Biochemist: A loop phenylalanine stands out among the many charged residues at this site on the phosphohistidine phosphatase SixA. The target sequence is: MRLYLMQHGKAKPKEVDPERNLSEEGVKEVERVAAFLEKAGIRVERIYHSGKRRAEQTAEIVAKHLGVEAKMAEGLDPLADIGIWAERLEKLDEDVMLVGHLPHLSRLANYLLSGNPDLDAVAFTFGGVVCLEREERKWRLLWAVRPEIVV

The starting minibinder, our first template, is: SKEKVLKAFKKFVKEVRNPYLKMELENVAYNVGKYIKKNPGLTEEEVMKILEGEVKYVAEELGQDPAKALKALKKFFKKLQ

Backbone model:
Amino acid sequence: MRLYLMQHGKAKPKEVDPERNLSEEGVKEVERVAAFLEKAGIRVERIYHSGKRRAEQTAEIVAKHLGVEAKMAEGLDPLADIGIWAERLEKLDEDVMLVGHLPHLSRLANYLLSGNPDLDAVAFTFGGVVCLEREERKWRLLWAVRPEIVV
Amino acid sequence: SKEKVLKAFKKFVKEVRNPYLKMELENVAYNVGKYIKKNPGLTEEEVMKILEGEVKYVAEELGQDPAKALKALKKFFKKLQ
């Protein structure tokens, strides 16, 4: 199975927008990445997000491009227990995308790859996507993309 | 000036050691810069309040002490006066 870990796009400051909707730049960057994923033929069965507006908006943009539904799920907040999704992912055989936050996404990725959530080997950025693959209970990093390398 | 306050904030962010806090605050600096351009009536004091509120909020969201983070920012701003 393939797992797509996406950090939400750049968001507005809370003092300017209490819901922290995506900024104009954040929307453009997420749209660019979503279009790239669509052109590359990336398919997922589901997209999950944290429920925070910036993650929801990011997931909705990608969902529109990939022709799937985005849904809120527990365990994707910035400081969420990585065990929640680590355990869920052991039981999943379908390809999924998680749209979330740091440090949670980084800790989850490092844990799946190495058993050490604090390894700090996988760099995320706003609107970036990291693709992991599980084969025979072993996780590998396949690729990572960032808005600045996607035209 | 409000532009000088934002420039000082960007220098403060460069000194932030926590990489997640730093990345969030870099985003704050960019968006406040755009907000200033769209709102020419903003005062220097209003810009400082926005930046202080953002430092507190992001620190709390990342499990850091918001009062300590705010104190560090205010100390940095005093150094520029």

Structural biologist: Every structure and effect on binding here is computed rather than measured. Each mutant is compared with the template, the best design so far.

Biochemist: Binder E24 pairs with target R20 and touches F126, binder Y30 hydrogen-bonds to target E25, and binder Y57 lies against target K14 and R20. Is E24Q/Y30F/Y57K worth it?

Structural biologist: Probably not; binding is predicted to fall sharply, with no reliable pose. Removing a charge and a hydroxyl while putting lysine beside basic residues could all contribute.

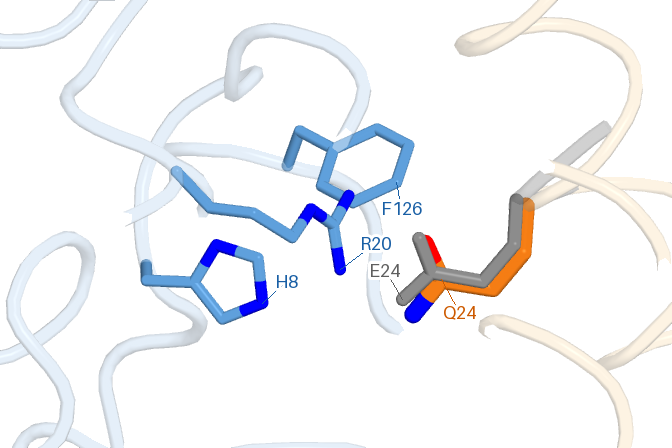
E24Q overlaid on the template's pose, with the old side chain gray, the new one orange, and target H8, R20 and F126 blue. Each close-up shows one of several predicted models, with close polar atoms joined by dashes; the description keeps to bonds found in a majority of the models.

Biochemist: Binder K38 forms a salt bridge with the target's E24. How would you describe the impact of K38R?

Structural biologist: Negative, the prediction says, and the binder's placement becomes uncertain. Arginine keeps the charge, so perhaps its broader tip fits poorly.

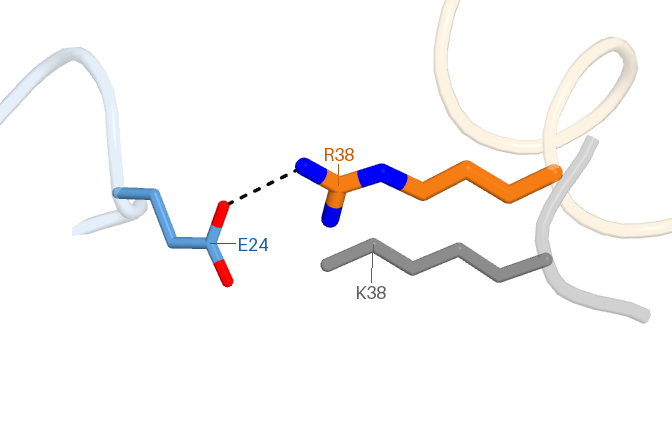
K38R beside target E24.

Biochemist: Binder N27 touches target K10 and F126 and hydrogen-bonds to the A11 backbone. Does N27Q raise, lower or preserve binding?

Structural biologist: It is predicted to lower it. No dependable pose emerges, but the longer amide may overshoot that backbone partner.

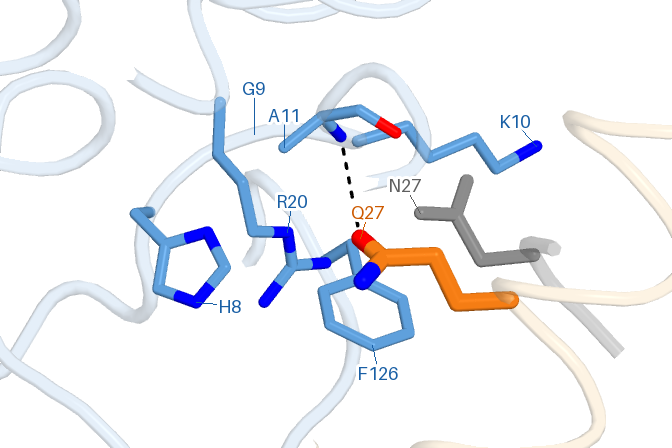
N27Q near target K10, A11 and F126.

Biochemist: Binder I50 rests against target E15. Should I50N strengthen or weaken binding?

Structural biologist: It is predicted to weaken it, leaving the docking unresolved. Asparagine probably covers the glutamate's carbon stem less well.

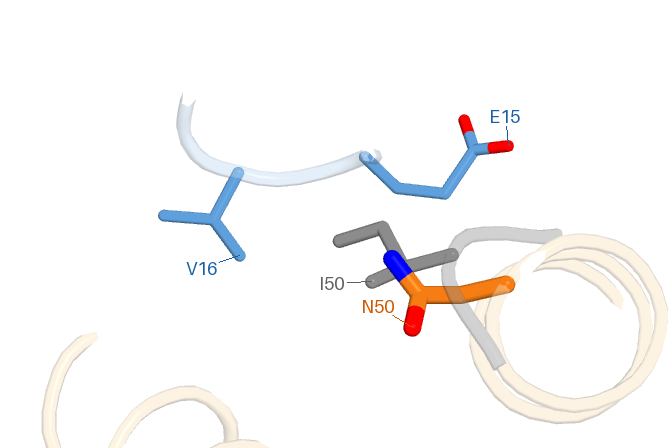
I50N near target E15 and V16.

Biochemist: Binder N31 hydrogen-bonds to the target's A11 backbone and touches P13. Is N31Q worthwhile?

Structural biologist: Probably, yes. A large gain in binding is predicted, and this becomes the template. Glutamine keeps target P13 and hydrogen-bonds to S23 instead, which its extra length presumably brings within reach. Elsewhere, target R20 trades binder E24 and E61 for E54, binder Y57 hydrogen-bonds to target R54, and binder I50 reaches target V16.

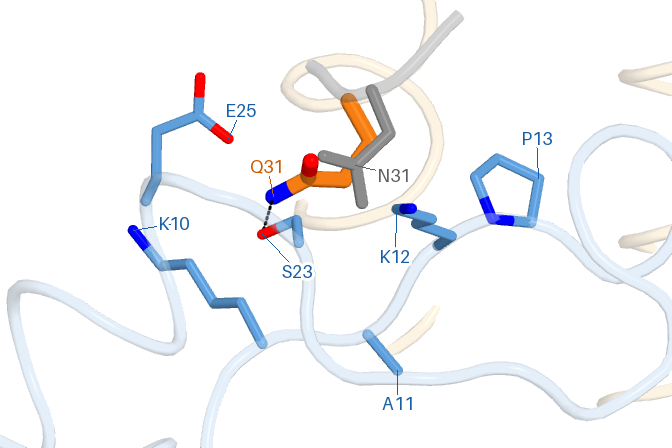
N31Q among target A11, P13 and S23.

Biochemist: Binder E24 now touches target F126, binder K34 has no steady partner, and binder I50 meets target P13, E15 and V16. What is the impact of E24L/K34Y/I50M?

Structural biologist: Strongly negative, by prediction. Without a credible pose, I cannot say which of these three hydrophobic replacements is responsible.

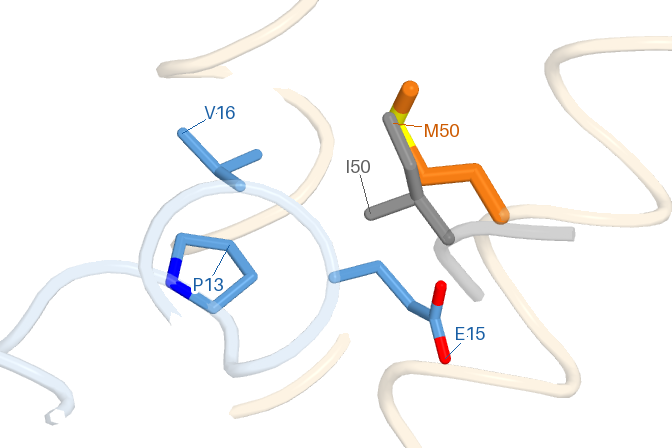
I50M overlaid on the template's pose, near target P13, E15 and V16.

Biochemist: Binder E61 pairs with target R54 and touches P78. Does E61Y raise, lower or preserve binding?

Structural biologist: It lowers predicted binding. Tyrosine keeps target P78 and hydrogen-bonds to R20, but the R54 salt bridge goes, as does binder Y57's bond to that arginine. This basic patch seems to prefer a negative charge.

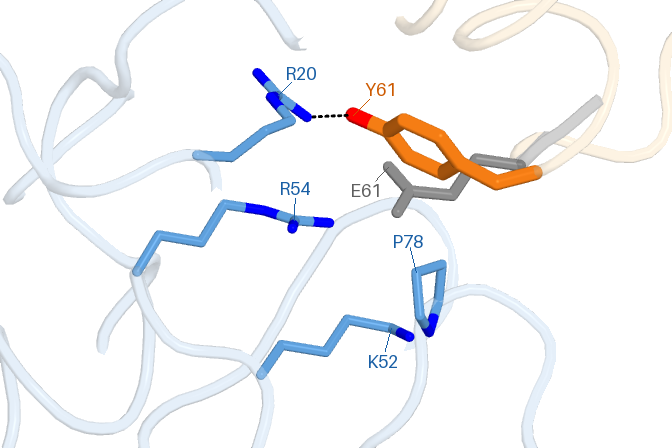
E61Y among target R20, K52, R54 and P78.

Biochemist: Binder Q31 contacts target P13 and S23. Would Q31A strengthen or weaken binding?

Structural biologist: It is expected to weaken it. Alanine still touches target P13 but cannot hydrogen-bond to S23, supporting the idea that this bond underlies glutamine's advantage.

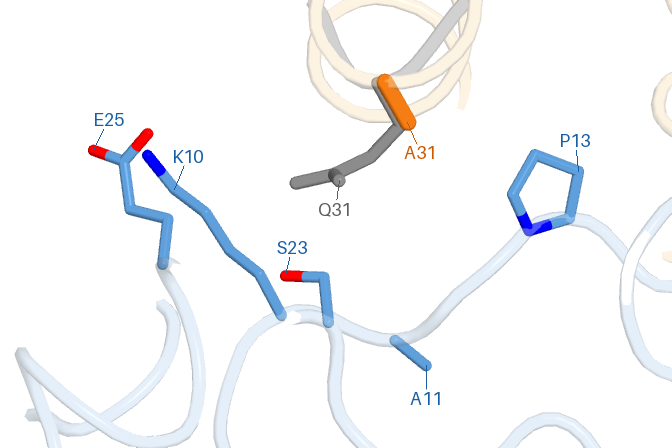
Q31A near target P13 and S23.

Biochemist: Binder E54 touches target P13, hydrogen-bonds to the K14 backbone and pairs with R20. Is E54S worth making?

Structural biologist: Probably, yes. Binding is predicted to improve, so the template takes S54. Serine only grazes target P13 and E15, but binder E24 and E61 regain their salt bridges to target R20. Removing a competing carboxylate may free that arginine for better-placed partners.

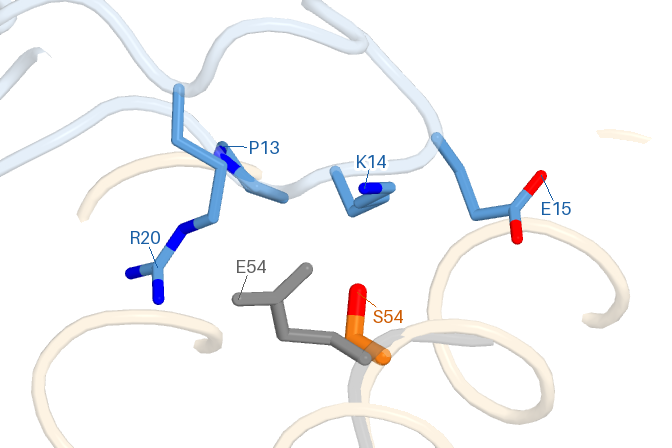
E54S near target P13, K14, E15 and R20.

Biochemist: Binder K49 just brushes target E15. How would you describe the impact of K49R?

Structural biologist: Negligible, by prediction, so the template stays. Arginine makes the same glancing contact, probably too peripheral to matter.

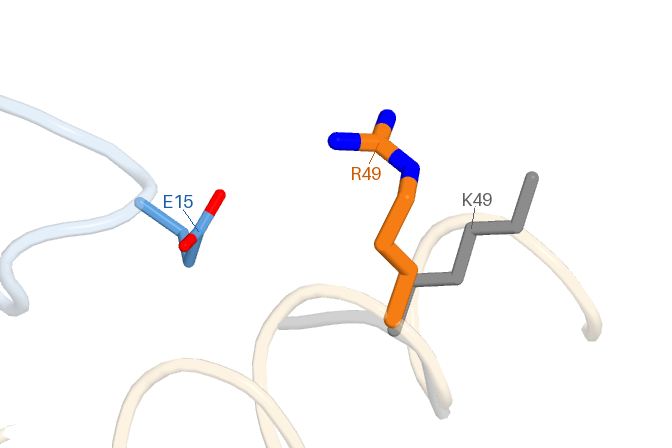
K49R beside target E15.

Biochemist: Binder M23 sits against target L102 and F126. Does M23Q raise, lower or preserve binding?

Structural biologist: It preserves predicted binding, and the template keeps methionine. Glutamine retains target F126 and hydrogen-bonds to Q7 and the F124 backbone, plausibly offsetting the lost L102 contact.

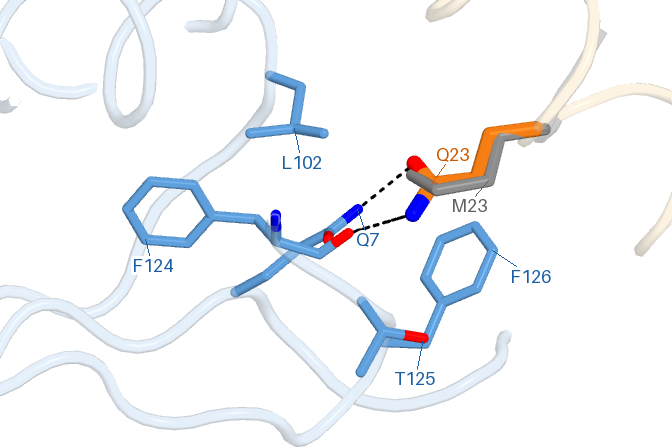
M23Q among target Q7, L102, F124 and F126.

Biochemist: Binder Y35 touches target V16, binder S54 grazes target P13 and E15, and binder E61 contacts target R20, R54 and P78. Does Y35E/S54G/E61R strengthen or weaken binding?

Structural biologist: It is predicted to weaken it greatly, with no settled binding mode. Arginine could be repelled by the basic patch, glycine could loosen the helix, and aromatic packing is removed, but their effects cannot be separated.

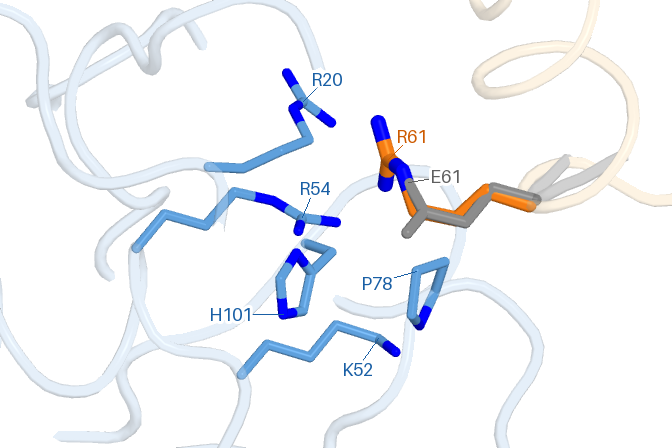
E61R overlaid on the template's pose, near target R20, K52, R54 and P78.

Biochemist: Binder Y20 covers target L102 and P103, binder I50 meets target E15 and V16, and binder Y57 meets target K14 and R20. Is Y20E/I50F/Y57L worth it?

Structural biologist: Probably not; a steep drop in binding is predicted, and no trustworthy complex forms. A charge against a hydrophobic patch is one suspect, though either other mutation could disrupt packing.

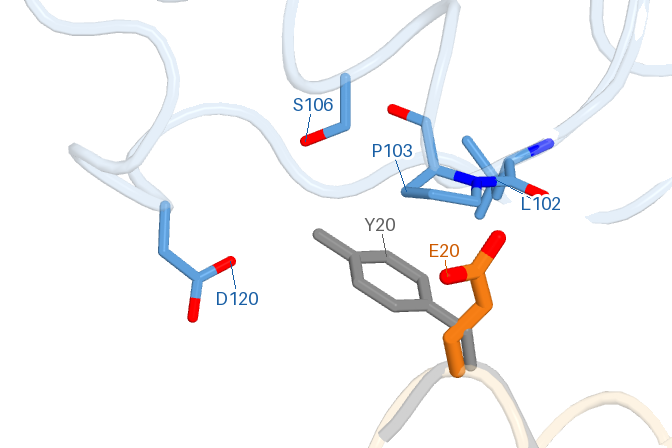
Y20E overlaid on the template's pose, near target L102 and P103.

Biochemist: With binder Y20 on that same patch, what is the impact of Y20V alone?

Structural biologist: Negligible, the prediction suggests, and the template keeps tyrosine. Valine still contacts target L102 and P103, so a smaller nonpolar surface apparently suffices.

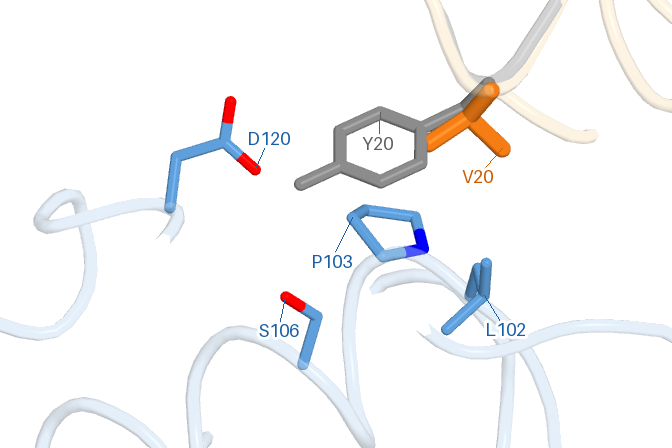
Y20V beside target L102 and P103.

Biochemist: Binder P19, K34 and F76 have no consistent contact with the target. Does P19K/K34V/F76E raise, lower or preserve binding?

Structural biologist: It raises predicted binding, and all three enter the template. Binder K19 forms a salt bridge with target D120, while the other two still lack steady partners. That bridge is a plausible cause, but no mutant isolates it.

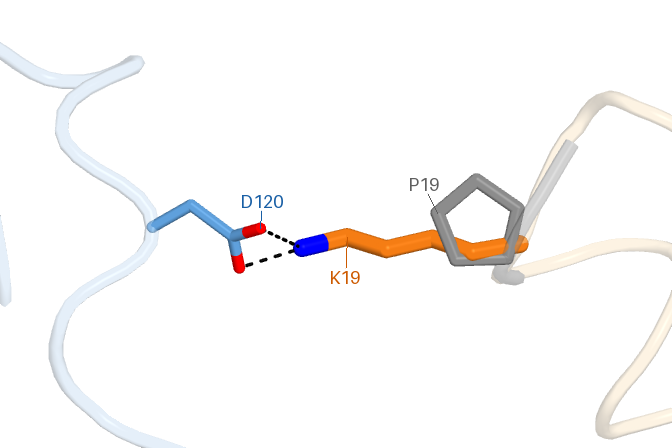
P19K beside target D120.

Biochemist: Binder Y35 touches target V16, binder I50 touches target E15, and binder E61 now pairs with target R20, K52 and R54 while resting on P78. Would Y35R/I50T/E61R strengthen or weaken binding?

Structural biologist: It is expected to weaken it severely, leaving no convincing pose. Arginine again faces positive charges, although lost packing at the other two positions may also matter.

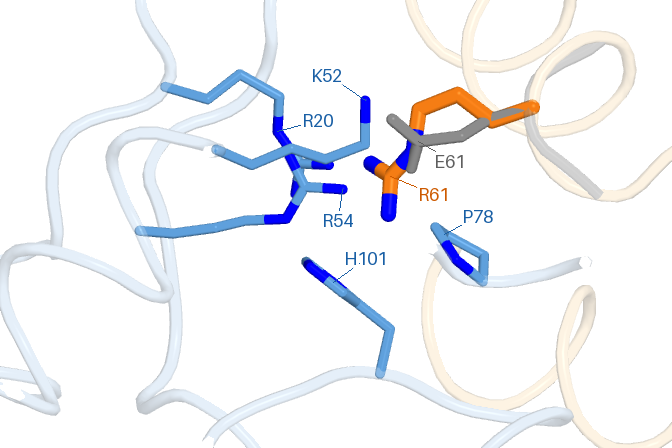
E61R overlaid on the template's pose, among target R20, K52 and R54.

Biochemist: Binder M23 now contacts target L102, T125 and F126. Is M23W worthwhile?

Structural biologist: Probably not; binding is predicted to fall sharply. Tryptophan keeps target T125 and F126 but loses L102. Glutamine loses that too without penalty, so bulk is the likelier cause. Consistent with a displaced binder, its N27 loses the target's A11 backbone and its E61 loses the bridge to target R20.

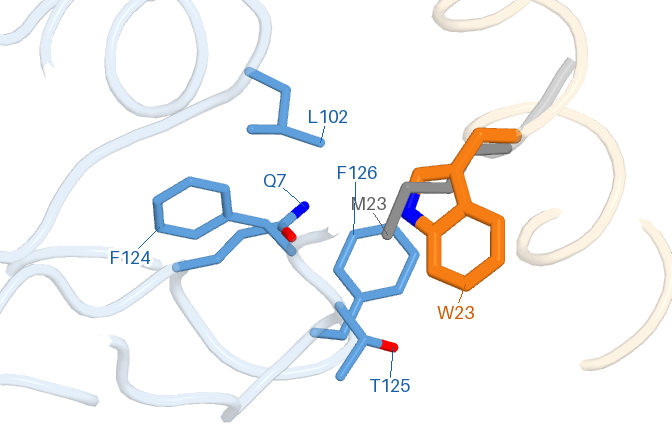
M23W among target L102, T125 and F126.

Biochemist: Which design is best overall?

Structural biologist: The one carrying P19K/N31Q/K34V/E54S/F76E, with a confidently modelled interface and far better predicted binding than the start: SKEKVLKAFKKFVKEVRNKYLKMELENVAYQVGVYIKKNPGLTEEEVMKILEGSVKYVAEELGQDPAKALKALKKEFKKLQ

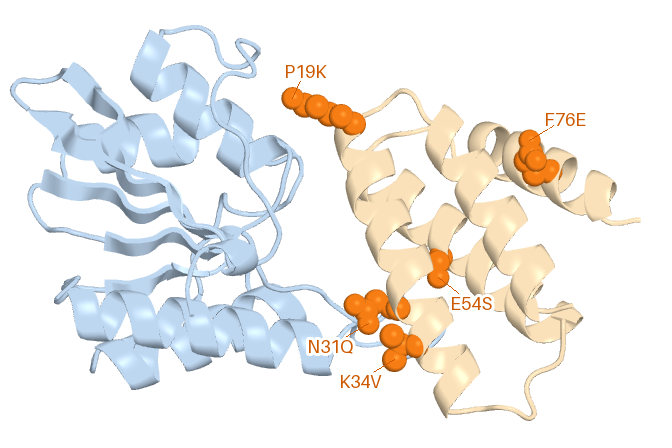
The final complex, with the target pale blue, the binder pale orange, and side chains that differ from the start as orange spheres.

Biochemist: What does this target want from a binder?

Structural biologist: The predictions favor amides of matched length on the binder's second helix: N27 for the target's A11 backbone and Q31 for target S23. Binder position 23 takes methionine or glutamine against target F126, and position 20 takes tyrosine or valine against target L102 and P103. Binder K38 suits target E24, and binder K19 may help at target D120.

On the third helix, they favor binder E61 facing target R20, K52 and R54, binder I50 against target E15, and serine over glutamate at 54. Binder E24, Y30, Y35 and Y57 also line the interface, though none is changed alone.

The predictions argue against tryptophan at binder position 23, glutamine at 27, shorter side chains at 31, arginine at 38, asparagine at 50, and giving up the negative charge at 61.